# Side-chain changes in a nanobody facing a helical surface of a Verrucomicrobiota ferritin

## The starting interface

The target is a ferritin from Verrucomicrobiota, a member of the iron-storing protein family; the sequence used here may be one domain of it.

Target sequence: MSVPHPEVVSLLEKQLTHEFHAAQAYTALGYWCDVQHWSGYSQFFHKQAAEERTHAARILQHLADRDVVPQIGALAAPKKDYEDLEQCAQAAYDLERNNTRGIHEAYAVALKHGDFPAQVLLHWFISEQVEEEAWSDKLVAKTKRAACAGALLYLDRHLEKELSGTGGGGE

The binder is a nanobody, a single antibody domain of 115 residues that meets its target mainly through three loops, CDR1 to CDR3.

Starting nanobody: QVQLQESGGGLVQAGGSLRLSCAASGSPVRLYLITWYRQAPGKQREWVATMFYDGSIAYASSVEGRFTLSRDNAKNTVYLQMNSLKPEDTAVYYCNLQSKDAQYWGQGTQVTVSS

A model of the two together, with the target as the first chain:
Amino acid sequence: MSVPHPEVVSLLEKQLTHEFHAAQAYTALGYWCDVQHWSGYSQFFHKQAAEERTHAARILQHLADRDVVPQIGALAAPKKDYEDLEQCAQAAYDLERNNTRGIHEAYAVALKHGDFPAQVLLHWFISEQVEEEAWSDKLVAKTKRAACAGALLYLDRHLEKELSGTGGGGE
Amino acid sequence: QVQLQESGGGLVQAGGSLRLSCAASGSPVRLYLITWYRQAPGKQREWVATMFYDGSIAYASSVEGRFTLSRDNAKNTVYLQMNSLKPEDTAVYYCNLQSKDAQYWGQGTQVTVSS
């Protein structure tokens, strides 16, 4: 298997760092929600954190399979303090938008160098980001629409119910 | 079932302009990554530009500032506006639509830029 062009490796490693950062940020969101007793939001964000770690693993394995030892980058501490659930939902949406921009940048570099295996990998990420942006945008809209504590409690319970119905989830 | 028809190619003098069209049928263009490629005789196919699902666009450095990719969802058509054309832009230009499960190509349209 041919070793990727250094520019492709660099952008995949940059995106790898974005995926790990997203996992850390979702972990922080999950525990803020937990301490604030928003069980549904907490479980949802912890699930998202786990999914971002699987996204990072996809990039790691791709590089390893192509004989590149991946550079694991440093991560800045994620935001810890939030004012409310609306700010949490907005943070999730902003994370997904940043991920999309990084993925598009990496895909353009893969196209530039005619790197077909990297294009296949990144097309999976492009499709995944359509879904990630859709749910995060929806979460922002629903959280804003919940005008009172009762509406937020209903939305929180709804998120918790959806997660119990999807199965799975590691410890 | 998705079909693509490129048009708008032709012979033009250096410095001139052309607008390529890619008319799609069978599925809305907005559901795809939209890419233009070009291939000169005896050369490998070269990436020109891609429009992503959110409408953002990436261009190859050789065409950035001179070419503009756009989409008209109502006409289900993709355009490549090519300005300040150079002899090096001479190639067959291909429209490509790609989704998660499928990829579609047009038959290409010839662009020839004379000096």

Residues are numbered sequentially along each chain as shown. All structures and binding effects described here are computed with a model, not measured.

In the starting model, the nanobody lies across ferritin helices, and CDR2 supplies most of the contacts. Its Phe52 covers ferritin His104, Tyr107 and Ile126, while its Tyr53 rests on Ile126 and Val130. Nanobody Asp54 forms a salt bridge with ferritin Arg97, and nanobody Ser56 hydrogen-bonds to ferritin His104. From CDR1, Leu33 fills the space around ferritin Tyr107, His123 and Ile126. Framework residue Trp47 sits against ferritin Leu111 and Lys112, and Gln98 in CDR3 lies on ferritin His123. The surface is therefore mixed: a greasy and aromatic centre with charged and polar groups around it.

Each mutant below is compared with the best design so far, which at first is the starting nanobody.

## CDR2 and the neighbouring CDR3 loop

The first mutant carries Thr50Leu, at the beginning of CDR2. The change is predicted to destabilize the complex strongly, and the best design so far stays as it is. Thr50 makes only a glancing contact with ferritin Leu111. With leucine there, the model no longer settles on a definite binding position. Leucine is bulkier than threonine and lacks its hydroxyl, so a likely reason is that this spot has little room for a larger side chain, even beside a greasy target residue.

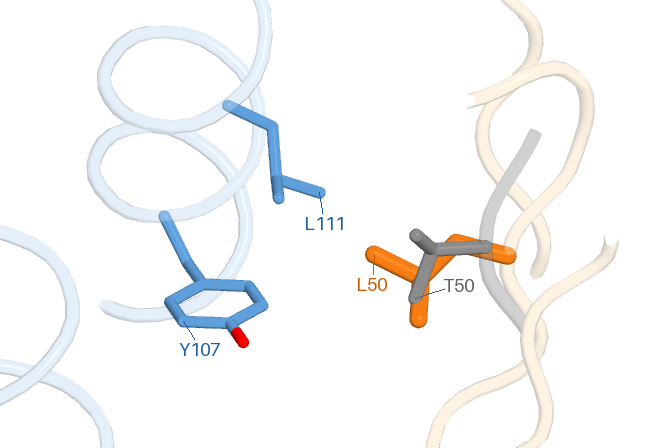
Close-up of Thr50Leu near ferritin Tyr107 and Leu111, with the old side chain in gray, the new one in orange and the target's residues in blue. Here and below, any dashes link polar atoms that lie close in one sampled model; only those that persist from model to model count as bonds in the text.

The next mutant tests Ser99Asp in CDR3. Its predicted effect is neutral, so the change is not carried forward. Ser99 has no lasting contact with ferritin, and the aspartate that replaces it only grazes His123. The neighbouring nanobody residue Gln98 gains a hydrogen bond to that same histidine, yet the prediction hardly moves. Perhaps a negative charge at the margin of the interface simply has too little to act on.

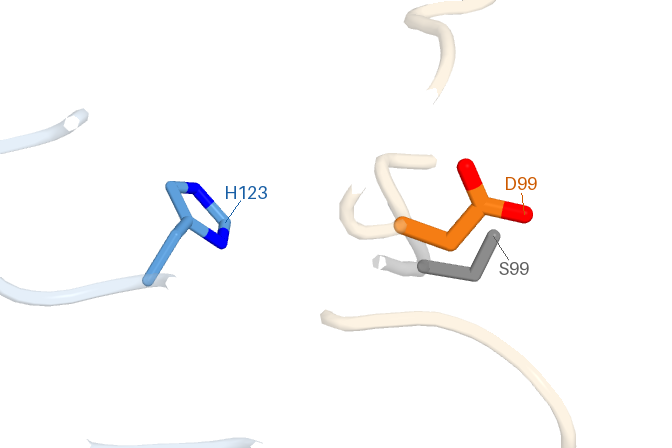
Close-up of Ser99Asp beside ferritin His123.

Tyr53Arg changes a CDR2 residue that lies on ferritin Ile126 and Val130. This mutant is expected to reduce affinity sharply, and Tyr53 is kept. The tyrosine ring offers a broad, largely nonpolar face to two greasy target residues. Arginine is also long, but it is charged and has no ring, and the model finds no dependable placement for the mutant. The mismatch between a charge and a greasy patch is the probable cause.

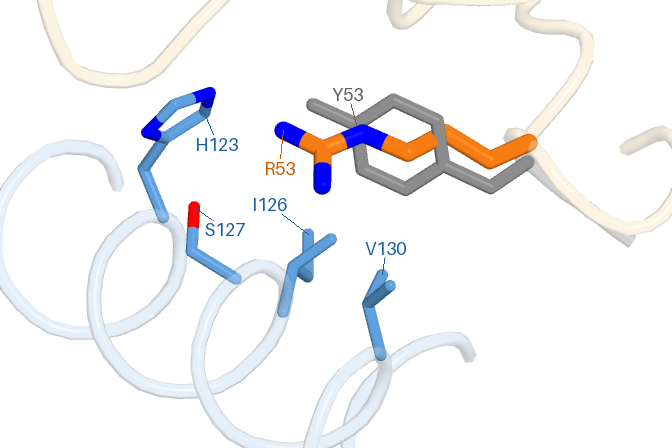
Close-up of Tyr53Arg laid onto the earlier design's pose, with ferritin His123, Ile126, Ser127 and Val130.

Ser56Gln, also in CDR2, swaps one polar side chain for a longer one. The predicted effect is negative, and serine remains in the best design so far. The contacts alone would not suggest this: glutamine keeps the hydrogen bond to ferritin His104 and also lies against that residue. The extra length may cost more than the added contact returns, though the model does not show where such a cost would arise.

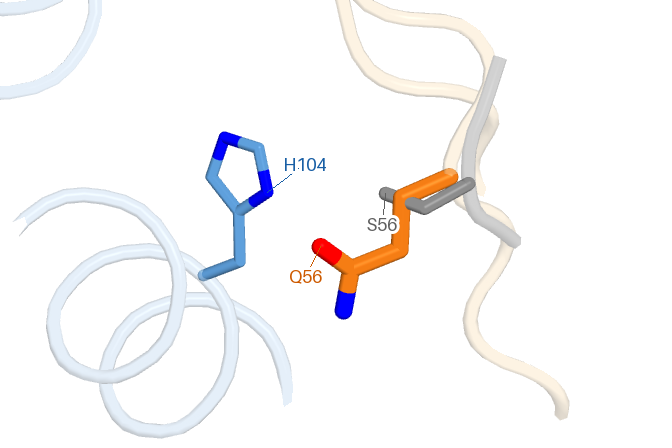
Close-up of Ser56Gln at ferritin His104.

## CDR3 over ferritin His123

Gln98Leu replaces a polar CDR3 side chain with a greasy one of similar size. This mutant is predicted to stabilize the complex, and it becomes the best design so far. Residue 98 lies on ferritin His123 both before and after the change. In addition, nanobody Trp47 now reaches ferritin Ala108. Leucine has no polar group that must give up water when it is buried, which may explain the gain.

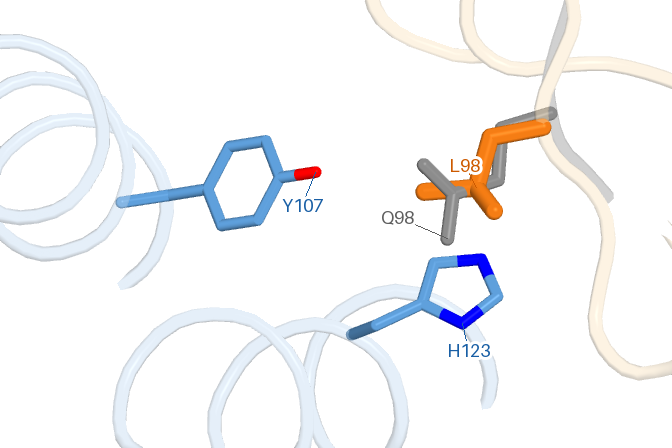
Close-up of Gln98Leu near ferritin Tyr107 and His123.

Asp101Lys reverses a charge further along CDR3. Affinity is expected to stay about the same, and the best design so far keeps its aspartate. Neither side chain holds a steady contact with ferritin. Even a full swap from negative to positive probably matters little when no target residue is close enough to respond.

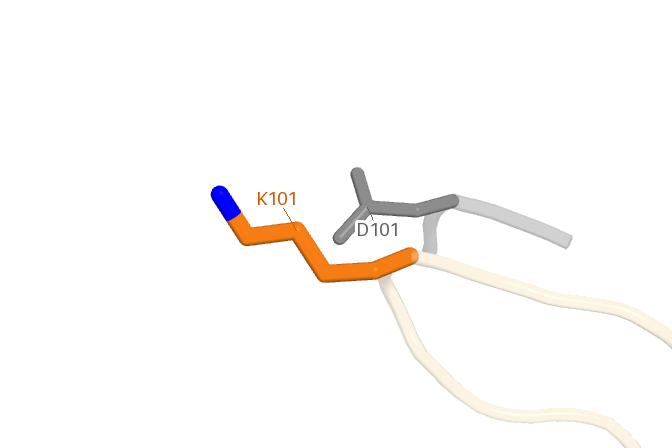
Close-up of Asp101Lys, with no ferritin residue close enough to be drawn.

Leu98Tyr returns to the position that now holds leucine. The change is predicted to destabilize the complex strongly, so leucine stays. On contacts alone the mutant looks well connected: the tyrosine lies on ferritin His123 and hydrogen-bonds to it, and nanobody Tyr37 comes to rest on ferritin Leu111. These contacts do not explain the loss. Tyrosine is considerably larger than either leucine or glutamine, so crowding is a possible reason, but only a tentative one.

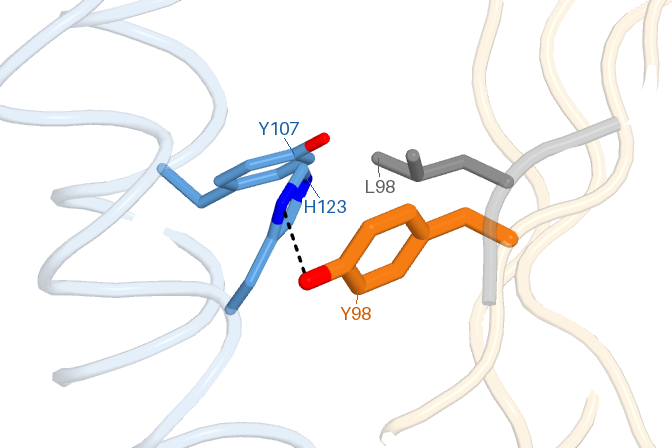
Close-up of Leu98Tyr near ferritin Tyr107 and His123.

Ser99Asn places a larger, uncharged polar side chain next to Leu98. The mutant is predicted to bind about as well as its parent, and the best design so far is unchanged. Serine and asparagine both graze ferritin His123 without a firm hold. As with the aspartate tried here earlier, the side chain seems too marginal to sway the result.

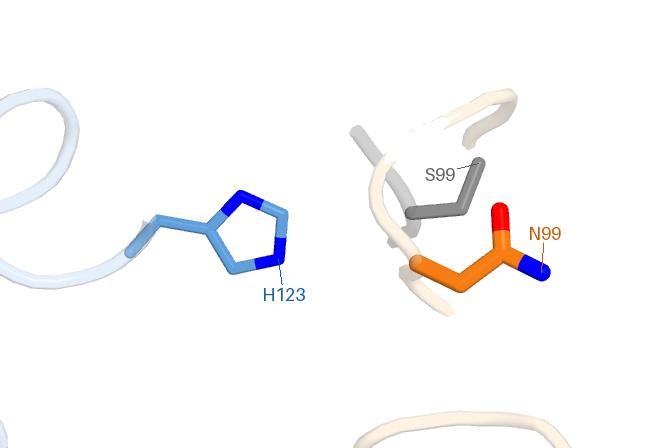
Close-up of Ser99Asn beside ferritin His123.

## The CDR2 loop over the ferritin helices

Tyr53Val keeps a greasy character at position 53 but removes the ring and much of the size. It is expected to reduce affinity sharply, and tyrosine is retained. The contacts with ferritin Ile126 and Val130 lose their confident model altogether. Because valine is nonpolar, charge cannot be the problem here; a shortage of size and aromatic surface is the more natural inference.

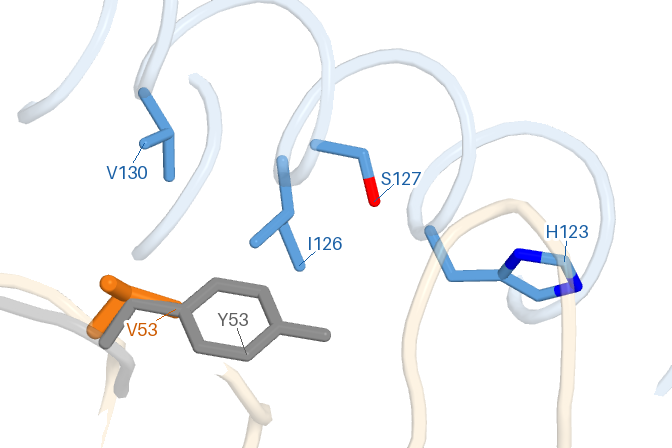
Close-up of Tyr53Val with ferritin His123, Ile126, Ser127 and Val130.

Tyr53Arg is then tried again, this time in the nanobody that carries Leu98. Once more the predicted effect is strongly negative, and the change is left out. Tyr53 still covers ferritin Ile126 and Val130 in the parent, and arginine again leaves the model without a clear binding position. The improved CDR3 does not compensate, which fits the idea that this greasy patch needs the tyrosine's ring.

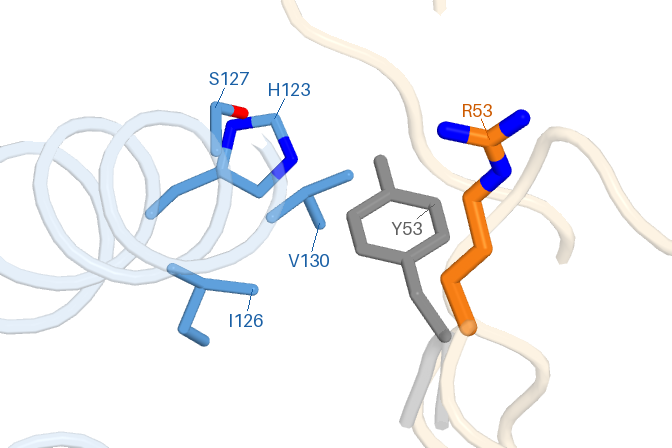
Close-up of Tyr53Arg in the Leu98 design, laid onto the earlier pose, with ferritin His123, Ile126, Ser127 and Val130.

Ile57Thr makes a CDR2 side chain smaller and more polar. No real shift in affinity is predicted, and isoleucine stays in the best design so far. Neither residue keeps a steady contact with ferritin, so the exchange of a greasy side chain for a polar one probably goes unnoticed by the target.

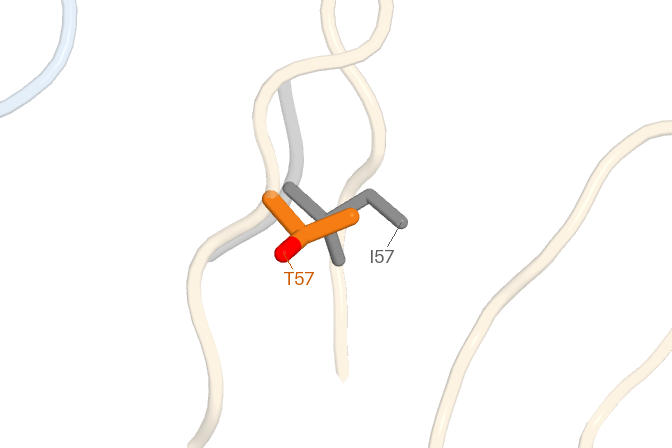
Close-up of Ile57Thr, with no ferritin residue close enough to be drawn.

Asp54Leu removes a negative charge from CDR2. The mutant is predicted to destabilize the complex strongly, and aspartate is kept. Asp54 forms a salt bridge with ferritin Arg97, although it also sits near ferritin Glu133, whose like charge should repel it. Leucine would relieve that repulsion, but it cannot pair with the arginine, and the confident pose disappears. The attraction to Arg97 apparently outweighs the nearby repulsion.

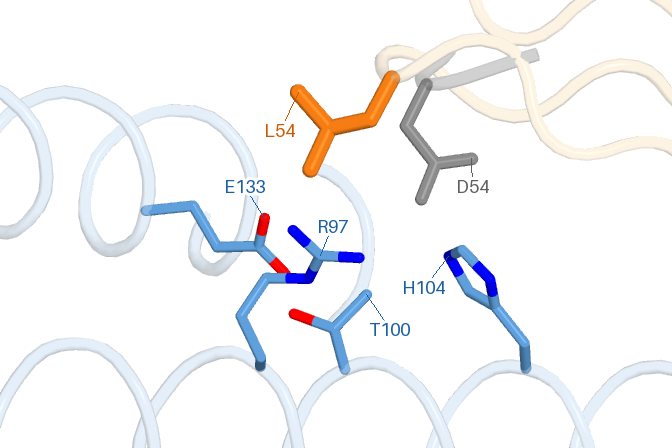
Close-up of Asp54Leu with ferritin Arg97, Thr100, His104 and Glu133.

## CDR1 and the later part of CDR2

Leu33Ala trims the CDR1 side chain to a single methyl group. Its predicted effect is strongly negative, and leucine remains. In the parent, Leu33 rests on ferritin Tyr107 and Ile126, at the greasy centre of the interface. Alanine is nonpolar too, but much smaller, and the model loses its defined arrangement. An underfilled space is the likely reason.

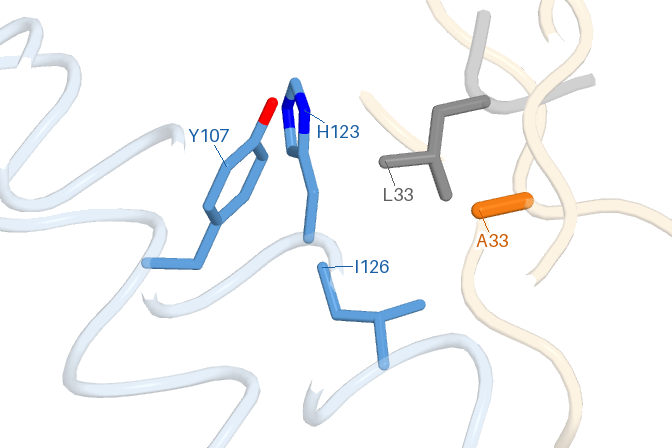
Close-up of Leu33Ala near ferritin Tyr107, His123 and Ile126.

Ser56Leu puts a greasy side chain where serine hydrogen-bonds to ferritin His104. The change is expected to reduce affinity sharply, so Ser56 stays. Leucine's side chain cannot form that hydrogen bond, and it is also larger; no trustworthy pose remains. Glutamine, which kept the bond, was predicted to do less harm here, so both polarity and small size seem to matter.

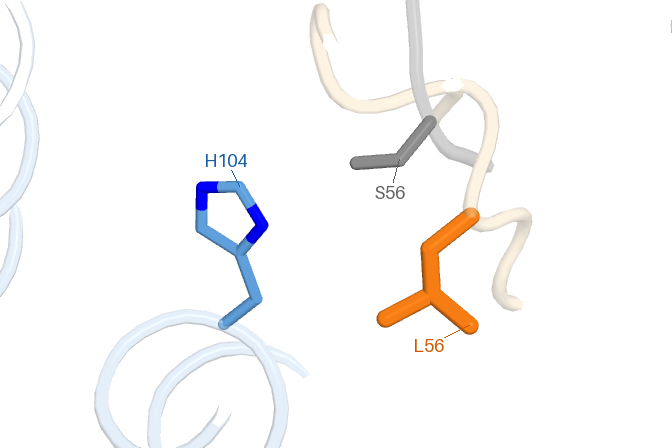
Close-up of Ser56Leu at ferritin His104.

Ala58Lys extends a very short side chain near the end of CDR2. This mutant is predicted to stabilize the complex, and it replaces its parent as the best design so far. Alanine only grazes ferritin Ala108, whereas lysine lies along both His104 and Ala108. The longer side chain probably helps by covering more of the target. The model shows no salt bridge from this lysine, so its charge earns no clear credit.

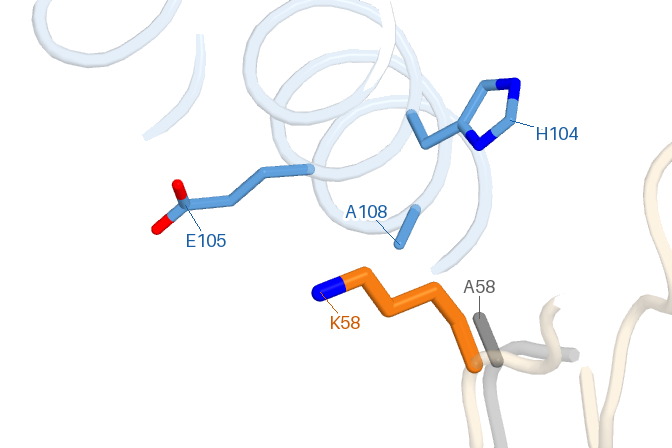
Close-up of Ala58Lys with ferritin His104, Glu105 and Ala108.

## What this ferritin surface wants from a binder

The overall best is the nanobody with Gln98Leu and Ala58Lys, and its predicted improvement over the start is large.

Final nanobody: QVQLQESGGGLVQAGGSLRLSCAASGSPVRLYLITWYRQAPGKQREWVATMFYDGSIKYASSVEGRFTLSRDNAKNTVYLQMNSLKPEDTAVYYCNLLSKDAQYWGQGTQVTVSS

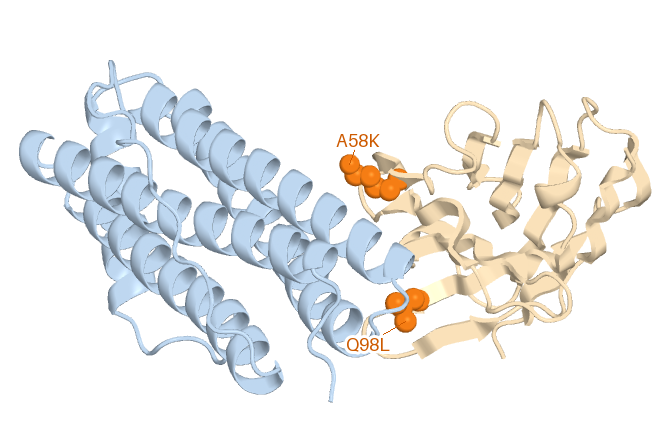
The whole final complex, with ferritin in pale blue, the nanobody in pale orange and the changed side chains as orange spheres.

The predictions favor a greasy centre framed by a few well-placed polar contacts. At position 33, leucine fills the space by ferritin Tyr107 and Ile126, and alanine is too small. Position 53 favors tyrosine over Ile126 and Val130; neither a charged nor a small greasy substitute holds the pose. At position 54, a negative charge suits Arg97, despite Glu133 nearby.

Beside His104, position 56 favors a small side chain that can hydrogen-bond, with serine ahead of both glutamine and leucine. Position 58 gains from a long side chain reaching across His104 and Ala108, although lysine is the only one tried. Over His123, position 98 favors leucine over glutamine and, by a wide margin, over tyrosine. Position 50 is best left as threonine, since leucine there is predicted to be very costly.

The changes tried at positions 57, 99 and 101 make little predicted difference, so they offer freedom rather than leverage. Phe52 and Trp47 also make broad contacts in the final model, but neither is varied, so their importance remains an inference.